# Tuning a minibinder against a Rhizobium immunity protein

The starting design is a 94-residue helical minibinder that rests its second and third helices against Immunity protein 42 of a polymorphic toxin system from Rhizobium. The target sequence may cover just one domain of that protein.

Target: MIFGNKEHFAIESGVSKFLKSKNQMAIGFFNIYINSFQYGVRKEDASILGSSYYEVKNRIKDTGKHGFSKLLSAAEIIHIFQYESYGIGSRVDDLIAHQDGKLLQEIIDNKIVWAPDGDAAFDDGGHVFQIDEGKMVRIIGFINDIPAKNTSEIRIEAVKFYKILQDWSDFFYKDWDRNH

Starting binder: MKTLKLKKKDLKEAEKILAEGKMGERLERILKQLKKRDTKKQRRKYIMYRLRKAGEQYKKFGPPPTKKEQKENLKEAKEILKEYGVDLDEPDKD

The two are predicted to dock like this:
């Protein structure tokens, strides 16, 4: 089931088995599309979809709060995150400016990391960052490799972005409610 | 190439995480990314980050395991980790 436009921004989920637990909800896959690039494991048993569902619900609840104080390129944000969180990359003067951890702490505090953030649906290394920019939302996707691969980026109207999330979450919940 | 061992503190944390949540095939997917890290430090940082995040998710959404299940979870996880060059039997003494 697809919500949005795969060539721009979309969410896709597939259910292989519904579960009775409201916390777990289903077994299946959850994919995010940015500029036709797919992020997330495409397998029948990729994840427990309750984790994807509640992450989306939380992102909607915090609409507008996923901001970032600096205007940085996708490559710069990815570099900060990979170095600080995974120890990937080398120390350089620009990276020294990030060593005090303030920018990483902001990424964490504002919940800019949508994926993987522990969600099994993204265990293949897919990463998706969301940055609220007022009337627009900036979405960055990449595969966590050395260097990062399949990096994509788009800006989408905030109203349209959050409607896609809301429509998916409403559909998924109703689908679960009918079939568990 | 060389078997990766964790520092004592991280090893204790990893064992707790792996016992308290059944990882299964998920652990293999996580570990396939480990070989793309060049240094011991990068590999340790990667695996601990992914385990912590997976453990947090499991506490929210998975059923709490029994003591028997915890032993089985840890045993299975250690075998999978060993296949990917990560040894949890003893800490790195460096």
């Amino acid at each position: 089931m697809i919500f949005g436009n795969k060539e721009h921004f979309a969410i896709e989920s597939g259910v292989s088995k519904f579960l009775k637990s409201k916390n777990q909800m289903a077994i299946g896959f959850f994919n995010i599309y940015i500029n036709s690039f797919q992020y997330g494991v495409r397998k029948e048993d990729a994840s427990i979809l309750g984790s994807s569902y509640y992450e989306v619900k939380n992102r909607i609840k915090d609409t507008g709060k996923h901001g970032f104080s600096k205007l940085l390129s996708a490559a710069e944000i990815i570099h900060i995150f990979q170095y600080e969180s995974y120890g990937i990359g080398s120390r350089v003067d620009d990276l020294i400016a990030h060593q005090d951890g303030k920018l990483l702490q902001e990424i964490i505090d504002n919940k800019i990391v949508w994926a993987p953030d522990g969600d099994a649906a993204f265990d293949d290394g897919g990463h998706v960052f969301q940055i609220d920019e007022g009337k627009m939302v900036r979405i960055i996707g990449f595969i966590n490799d050395i260097p990062a691969k399949n990096t994509s980026e788009i800006r989408i109207e905030a109203v349209k972005f959050y409607k896609i999330l809301q429509d998916w979450s409403d559909f998924f919940y109703k689908d679960w409610d009918r079939n568990h | 190439m060389k078997t990766l061992k964790l520092k004592k503190k991280d090893l204790k944390e990893a064992e707790k995480i792996l016992a308290e949540g059944k990882m299964g095939e998920r652990l293999e997917r996580i570990l396939k990314q480990l070989k793309k890290r060049d240094t011991k430090k990068q590999r340790r940082k990667y695996i601990m980050y992914r385990l912590r995040k997976a453990g947090e998710q499991y506490k929210k959404f998975g059923p709490p395991p029994t003591k028997k299940e915890q032993k089985e979870n840890l045993k299975e996880a250690k075998e999978i980790l060993k296949e990917y060059g990560v040894d949890l039997d003893e800490p790195d003494k460096d």

All structures and outcomes here are computed by a structural model, and although plausible, none has been verified by measurement.

Binder residues R26, R50 and K53 form salt bridges with an acidic target loop running from D117 to D124. Along helix 3, the binder's K45, Y46 and Y49 gather around target Y86, while F61, at the far end, lies against target N23, G50, S51 and Y54. Every swap below is in the binder, and each candidate is built from and compared with the running best, initially the starting design.

## 1. K45T

What happens when K45, in helix 3, becomes threonine?

Result: The swap is predicted to be neutral and is not kept. Lysine hydrogen-bonds to the backbone of target E84 and touches Y86 and G87. The shorter threonine retains only Y86, so the other contacts seem dispensable.

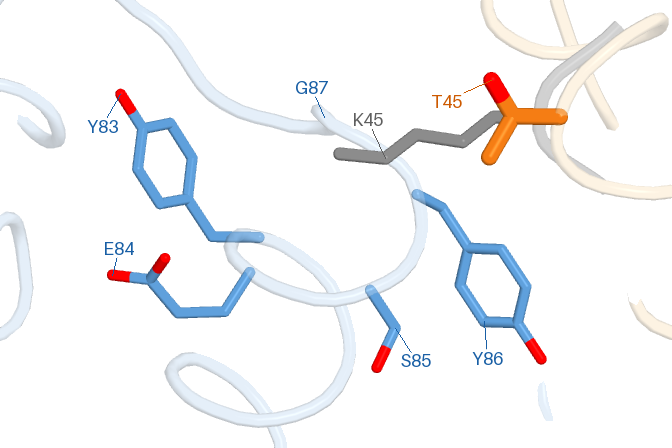
K45T beside target E84, Y86 and G87, with the old side chain gray, the new one orange and target residues blue. The close-ups each come from a single predicted structure, whose polar contacts are dashed; some don't hold up in repeat predictions, and the text doesn't count them.

## 2. R26H/Q33N/R50F

How does the binder fare with histidine and asparagine in helix 2 and phenylalanine in helix 3?

Result: It is predicted to bind more weakly, and the swaps are dropped. R26 and R50 both pair with target D123, and Q33 hydrogen-bonds to the backbone of target D124. The candidate has no reliable placement. Lost positive charge is a plausible cause, but the three effects cannot be separated.

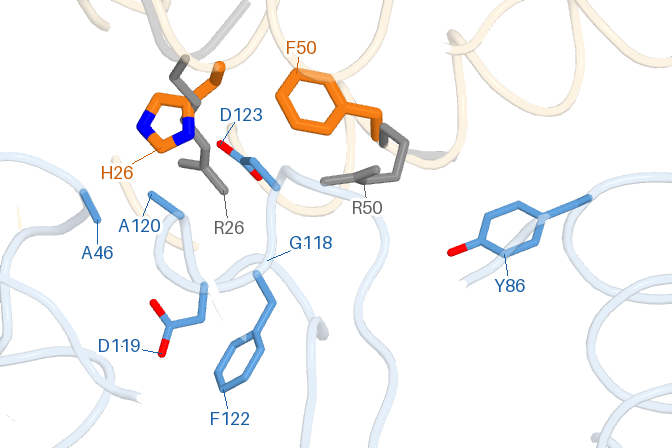
R26H and R50F, overlaid on the earlier pose, near target Y86, G118 and D123.

## 3. R26Y/I30A/K36L

What follows from placing tyrosine, alanine and leucine along helix 2?

Result: The combination is predicted to be strongly deleterious and is discarded. It removes the salt bridges from R26 to target D123 and from K36 to target D145, and shrinks I30, which grazes D123. The model finds no convincing pose, and no single swap can be blamed.

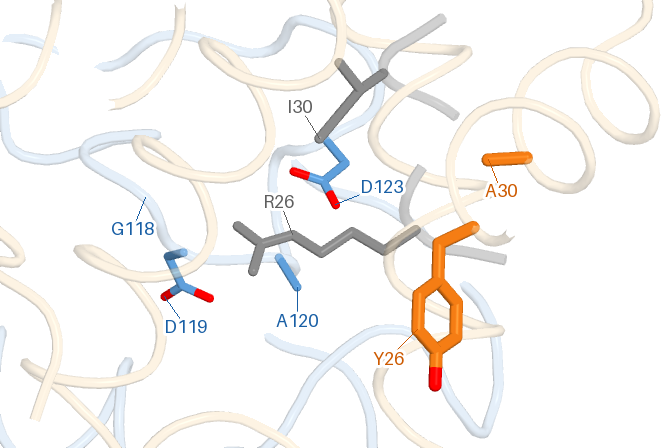
R26Y and I30A, overlaid on the earlier pose, near target G118, A120 and D123.

## 4. R50D

What does reversing the charge at position 50 in helix 3 do?

Result: The predicted effect is negative, so R50 stays. Arginine pairs with target D123, whereas aspartate would bring a like charge toward it. Repulsion or simply the missing salt bridge may explain why the binder's placement becomes uncertain.

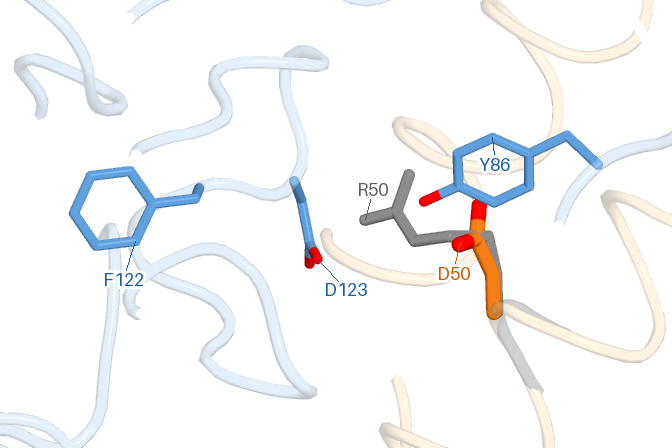
R50D, overlaid on the earlier pose, near target Y86, F122 and D123.

## 5. R26T

How does threonine compare with R26 in helix 2?

Result: Weaker binding is predicted, and the swap is rejected. Arginine hydrogen-bonds to the backbone of target G118, lies against A120 and pairs with D123. Threonine is short and uncharged, so it probably cannot take over these roles, and no dependable pose emerges.

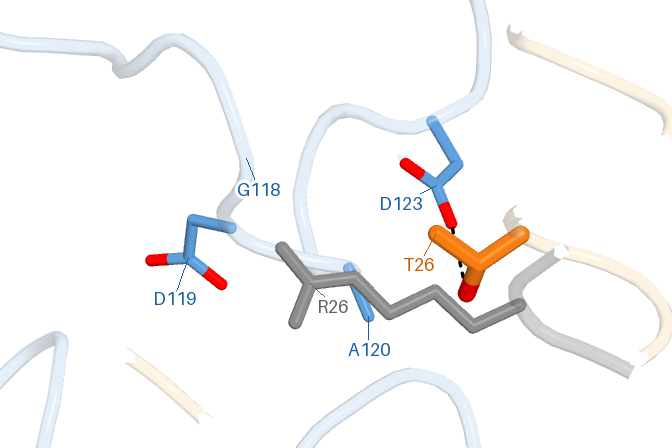
R26T near target G118, A120 and D123.

## 6. G62F

What if G62, in the loop after helix 3, becomes phenylalanine?

Result: The candidate is predicted to bind much more tightly and becomes the running best. Glycine only brushes target Q24. The new ring settles against Q24 and I48, and the binder's neighbouring F61 now reaches I48 too. The two rings probably shield this hydrophobic side chain from water, using a surface that glycine leaves vacant.

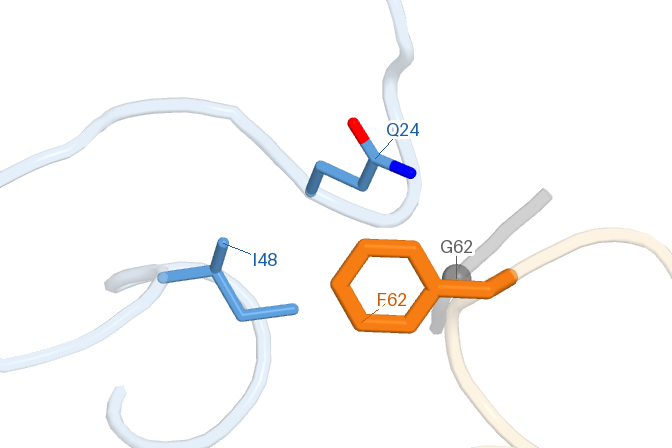
G62F beside target Q24 and I48.

## 7. E25D

Does shortening E25 in helix 2 make a difference?

Result: The predicted effect is neutral, and E25 remains. Aspartate gains a salt bridge with target K43 but, like glutamate, sits near the negative charge of target D45. Elsewhere, binder R37 meets target I146, while binder Y49 and F61 lose target F81 and Y54, respectively. These gains and losses may cancel.

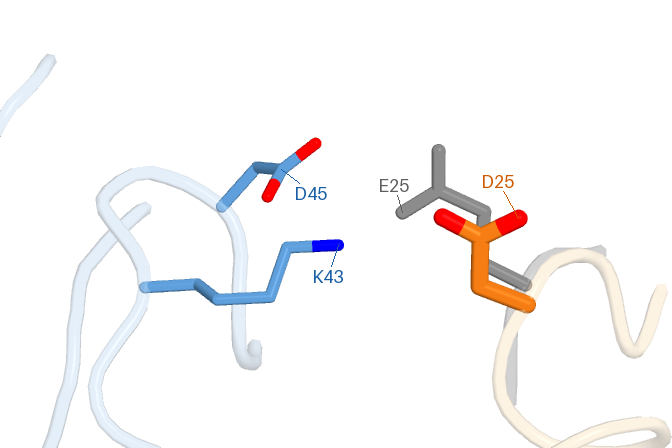
E25D beside target K43 and D45.

## 8. L11V/L81A/Y84F

What comes of trimming L11 in helix 1 together with L81 and Y84 in helix 4?

Result: The set is predicted to be beneficial, and all three swaps join G62F in the running best. None of these positions touches the target consistently, before or after, so contacts do not explain the gain. A change in the binder's own packing is possible, but no individual swap can be credited.

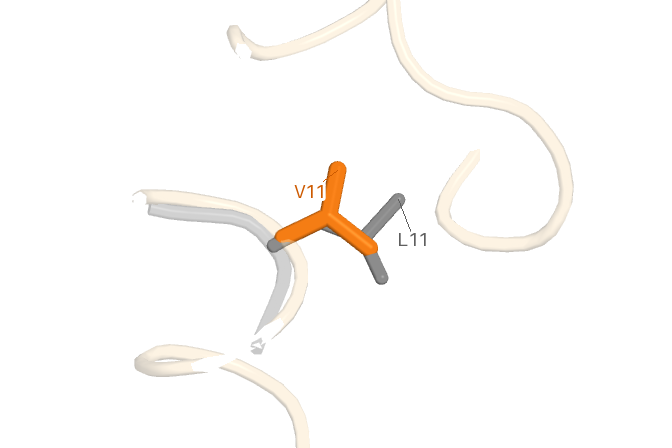
L11V, with no target residue close enough to be drawn.

## 9. R26I

How does isoleucine perform at position 26 in helix 2?

Result: This swap is predicted to be highly damaging and is not kept. Isoleucine offers neither arginine's charge for target D123 nor its hydrogen bond to the G118 backbone, and the model cannot settle on a pose. As with threonine, the loss suggests that this pocket calls for a long, positive hydrogen-bond donor.

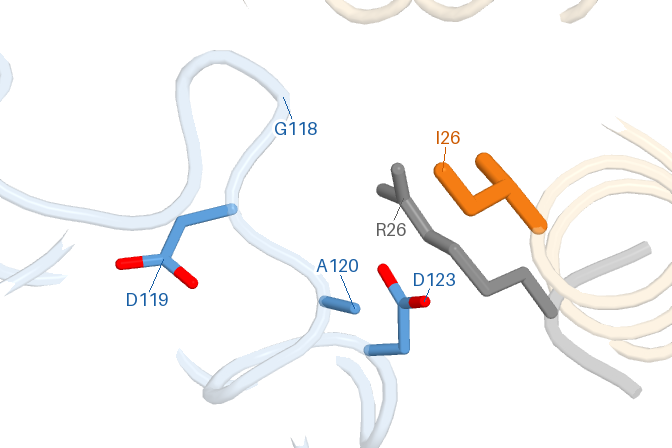
R26I near target G118, A120 and D123.

## 10. E25D

What does aspartate at position 25 in helix 2 do in the current running best?

Result: It is again predicted to be tolerated, with no advantage, and is left out. Both acids sit close to target D45, and this time no salt bridge to K43 appears. Shortening the side chain leaves the like-charge pairing in place.

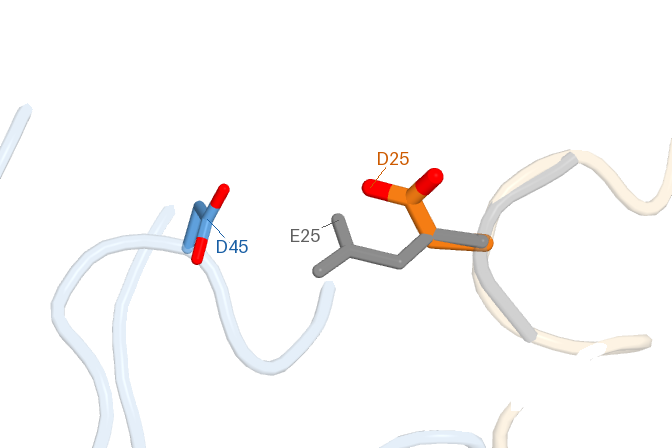
E25D beside target D45.

## 11. F61Y

What happens when F61, at the end of helix 3, gains a hydroxyl group?

Result: The candidate is predicted to bind more weakly, so F61 stays. Tyrosine keeps the contacts with target N23, G50, S51 and Y54 and the backbone hydrogen bond to Q24, but loses I48. The polar hydroxyl may shift the ring off this hydrophobic spot. A new salt bridge between binder R29 and target D123 does not make up the difference.

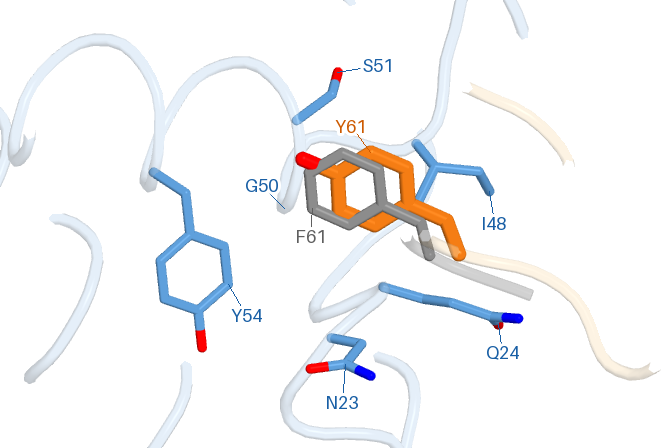
F61Y among target N23, Q24, I48, G50, S51 and Y54.

## 12. Q33E/R50L/F62V

What is the joint effect of glutamate in helix 2, leucine in helix 3 and valine in the following loop?

Result: The predicted effect is strongly negative, and none of the swaps is kept. E33 gives up glutamine's contacts with target D124 and G125, L50 loses target Y86 and the D123 salt bridge, and V62 only skims target Q24 and I48. Binder K45 and Y49 also lose contacts, although R29 picks up target D123. With several sites weakened together, each swap's share is unknown.

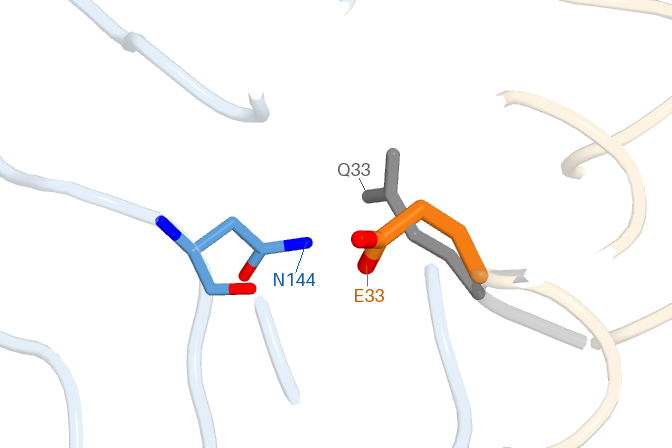
Q33E near target N144, with the old binder overlaid on the new pose.

## 13. Q57E

How does the interface respond when Q57 in helix 3 becomes glutamate?

Result: Much weaker binding is predicted, and Q57 is retained. Glutamine rests against target S51, G118 and D119. Glutamate has almost the same shape and even hydrogen-bonds to S51, but it places a negative charge beside D119, so repulsion is the likely problem. Binder K45 also loses its hydrogen bond to target E84.

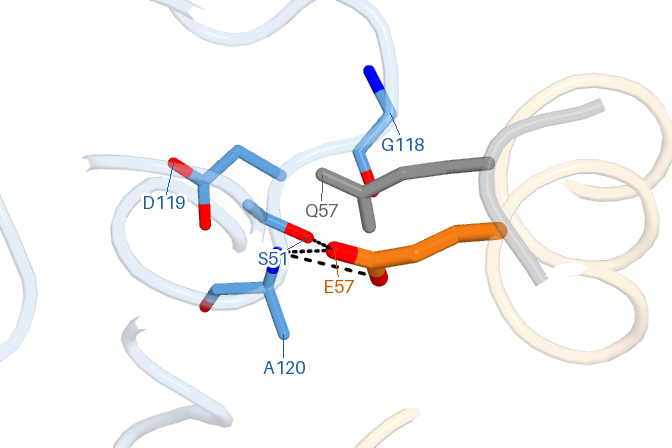
Q57E beside target S51, G118 and D119.

## 14. K36H

What changes with histidine in place of K36 in helix 2?

Result: The swap is predicted to be neutral and is not carried forward. In the running best, K36 has no lasting hold on the target, so there seems little to lose. Histidine touches target D145 and binder R29 gains target V41, while binder Y49 and F61 slip away from target F81 and Y54.

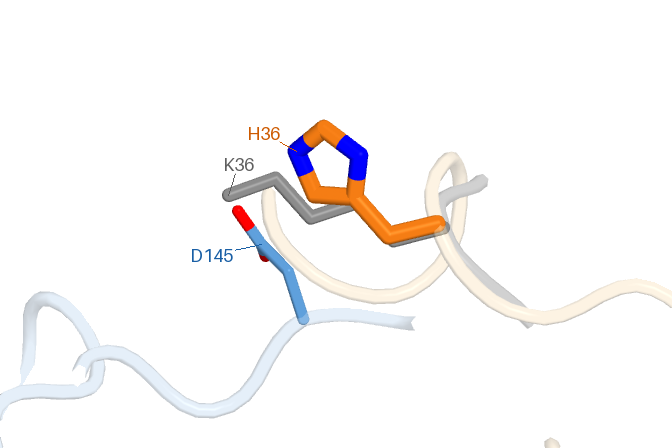
K36H beside target D145.

## 15. R37I

What if R37, in the loop between helices 2 and 3, becomes isoleucine?

Result: This is predicted to be advantageous, and R37I enters the running best. Arginine lies against target I146, whereas isoleucine makes only glancing contact with I88, N144 and I146. A nonpolar residue may suit those isoleucines, but such light contact hardly explains the gain. The benefit may be indirect: binder R29 now touches target V41 and pairs with D45, although binder K45 loses its bond to target E84.

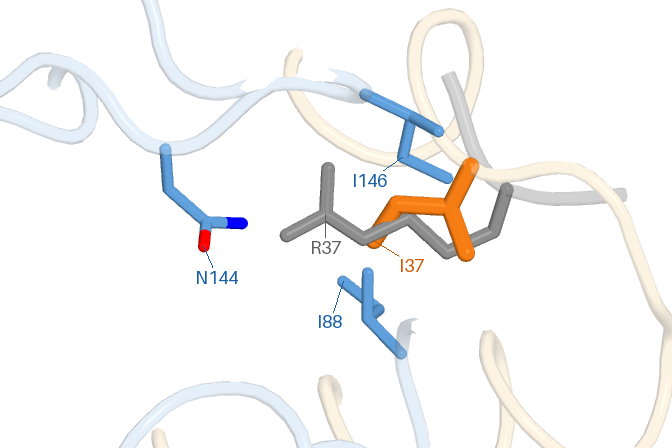
R37I near target I88, N144 and I146.

## 16. Y46F/Y49L/F61V

How does the design fare when three aromatic residues in helix 3 change together?

Result: The candidate is predicted to be severely deleterious and is set aside. F46 still meets target Y86, but L49 keeps only Y86, losing F81 and S85. V61 touches target Q24 and I48 but loses N23, G50, S51 and the backbone hydrogen bond. Binder R29 and I30 also shed contacts, while K36 regains its salt bridge with target D145. Reduced aromatic coverage is a plausible cause, though no swap is isolated.

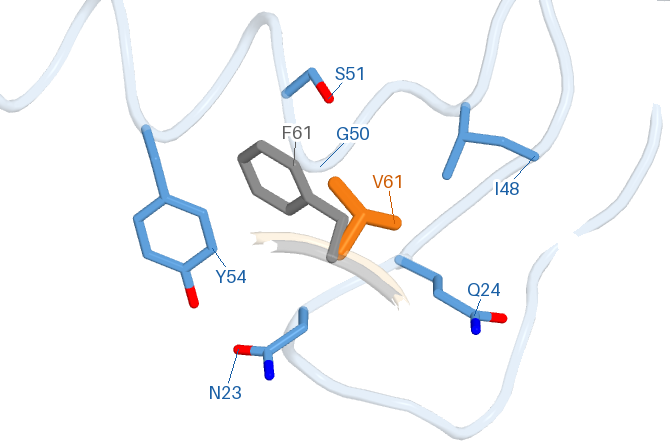
F61V among target N23, Q24, I48, G50, S51 and Y54.

## The final design

The overall best is candidate 15, which carries L11V/R37I/G62F/L81A/Y84F and is predicted to bind much more tightly than the starting design, with a confidently modelled interface.

Final binder: MKTLKLKKKDVKEAEKILAEGKMGERLERILKQLKKIDTKKQRRKYIMYRLRKAGEQYKKFFPPPTKKEQKENLKEAKEIAKEFGVDLDEPDKD

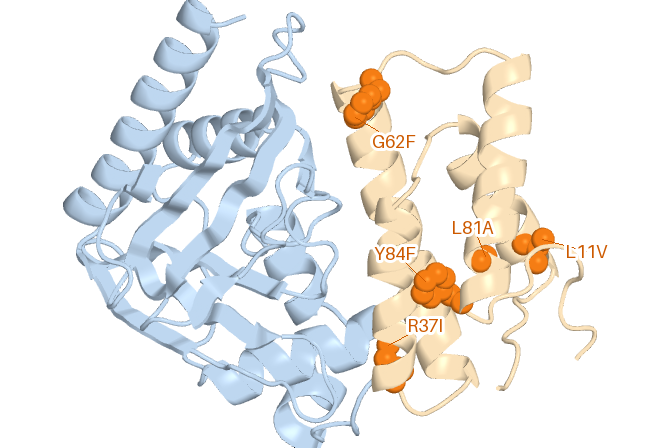
The whole final complex, with the target pale blue, the binder pale orange and side chains that differ from the start as orange spheres.

## What this target wants from a binder

The predictions favor long, positive side chains facing the target's acidic loop. Binder R26 and R50 both pair with target D123, and every candidate replacing either is predicted to bind more weakly. Position 57, beside target D119, favors neutral glutamine over glutamate.

They also favor phenylalanines at binder positions 61 and 62, covering target I48 and its neighbours. Binder Y46 and Y49 supply further aromatic contact around target Y86, although neither is tested alone. Isoleucine is preferred to arginine at binder position 37, while positions 25, 36 and 45 tolerate the swaps tried.

The changes to avoid, by these predictions, are removing either arginine at target D123, adding acids at binder positions 50 or 57, putting a hydroxyl on F61 and, less certainly, shrinking the aromatic side chains that face the target.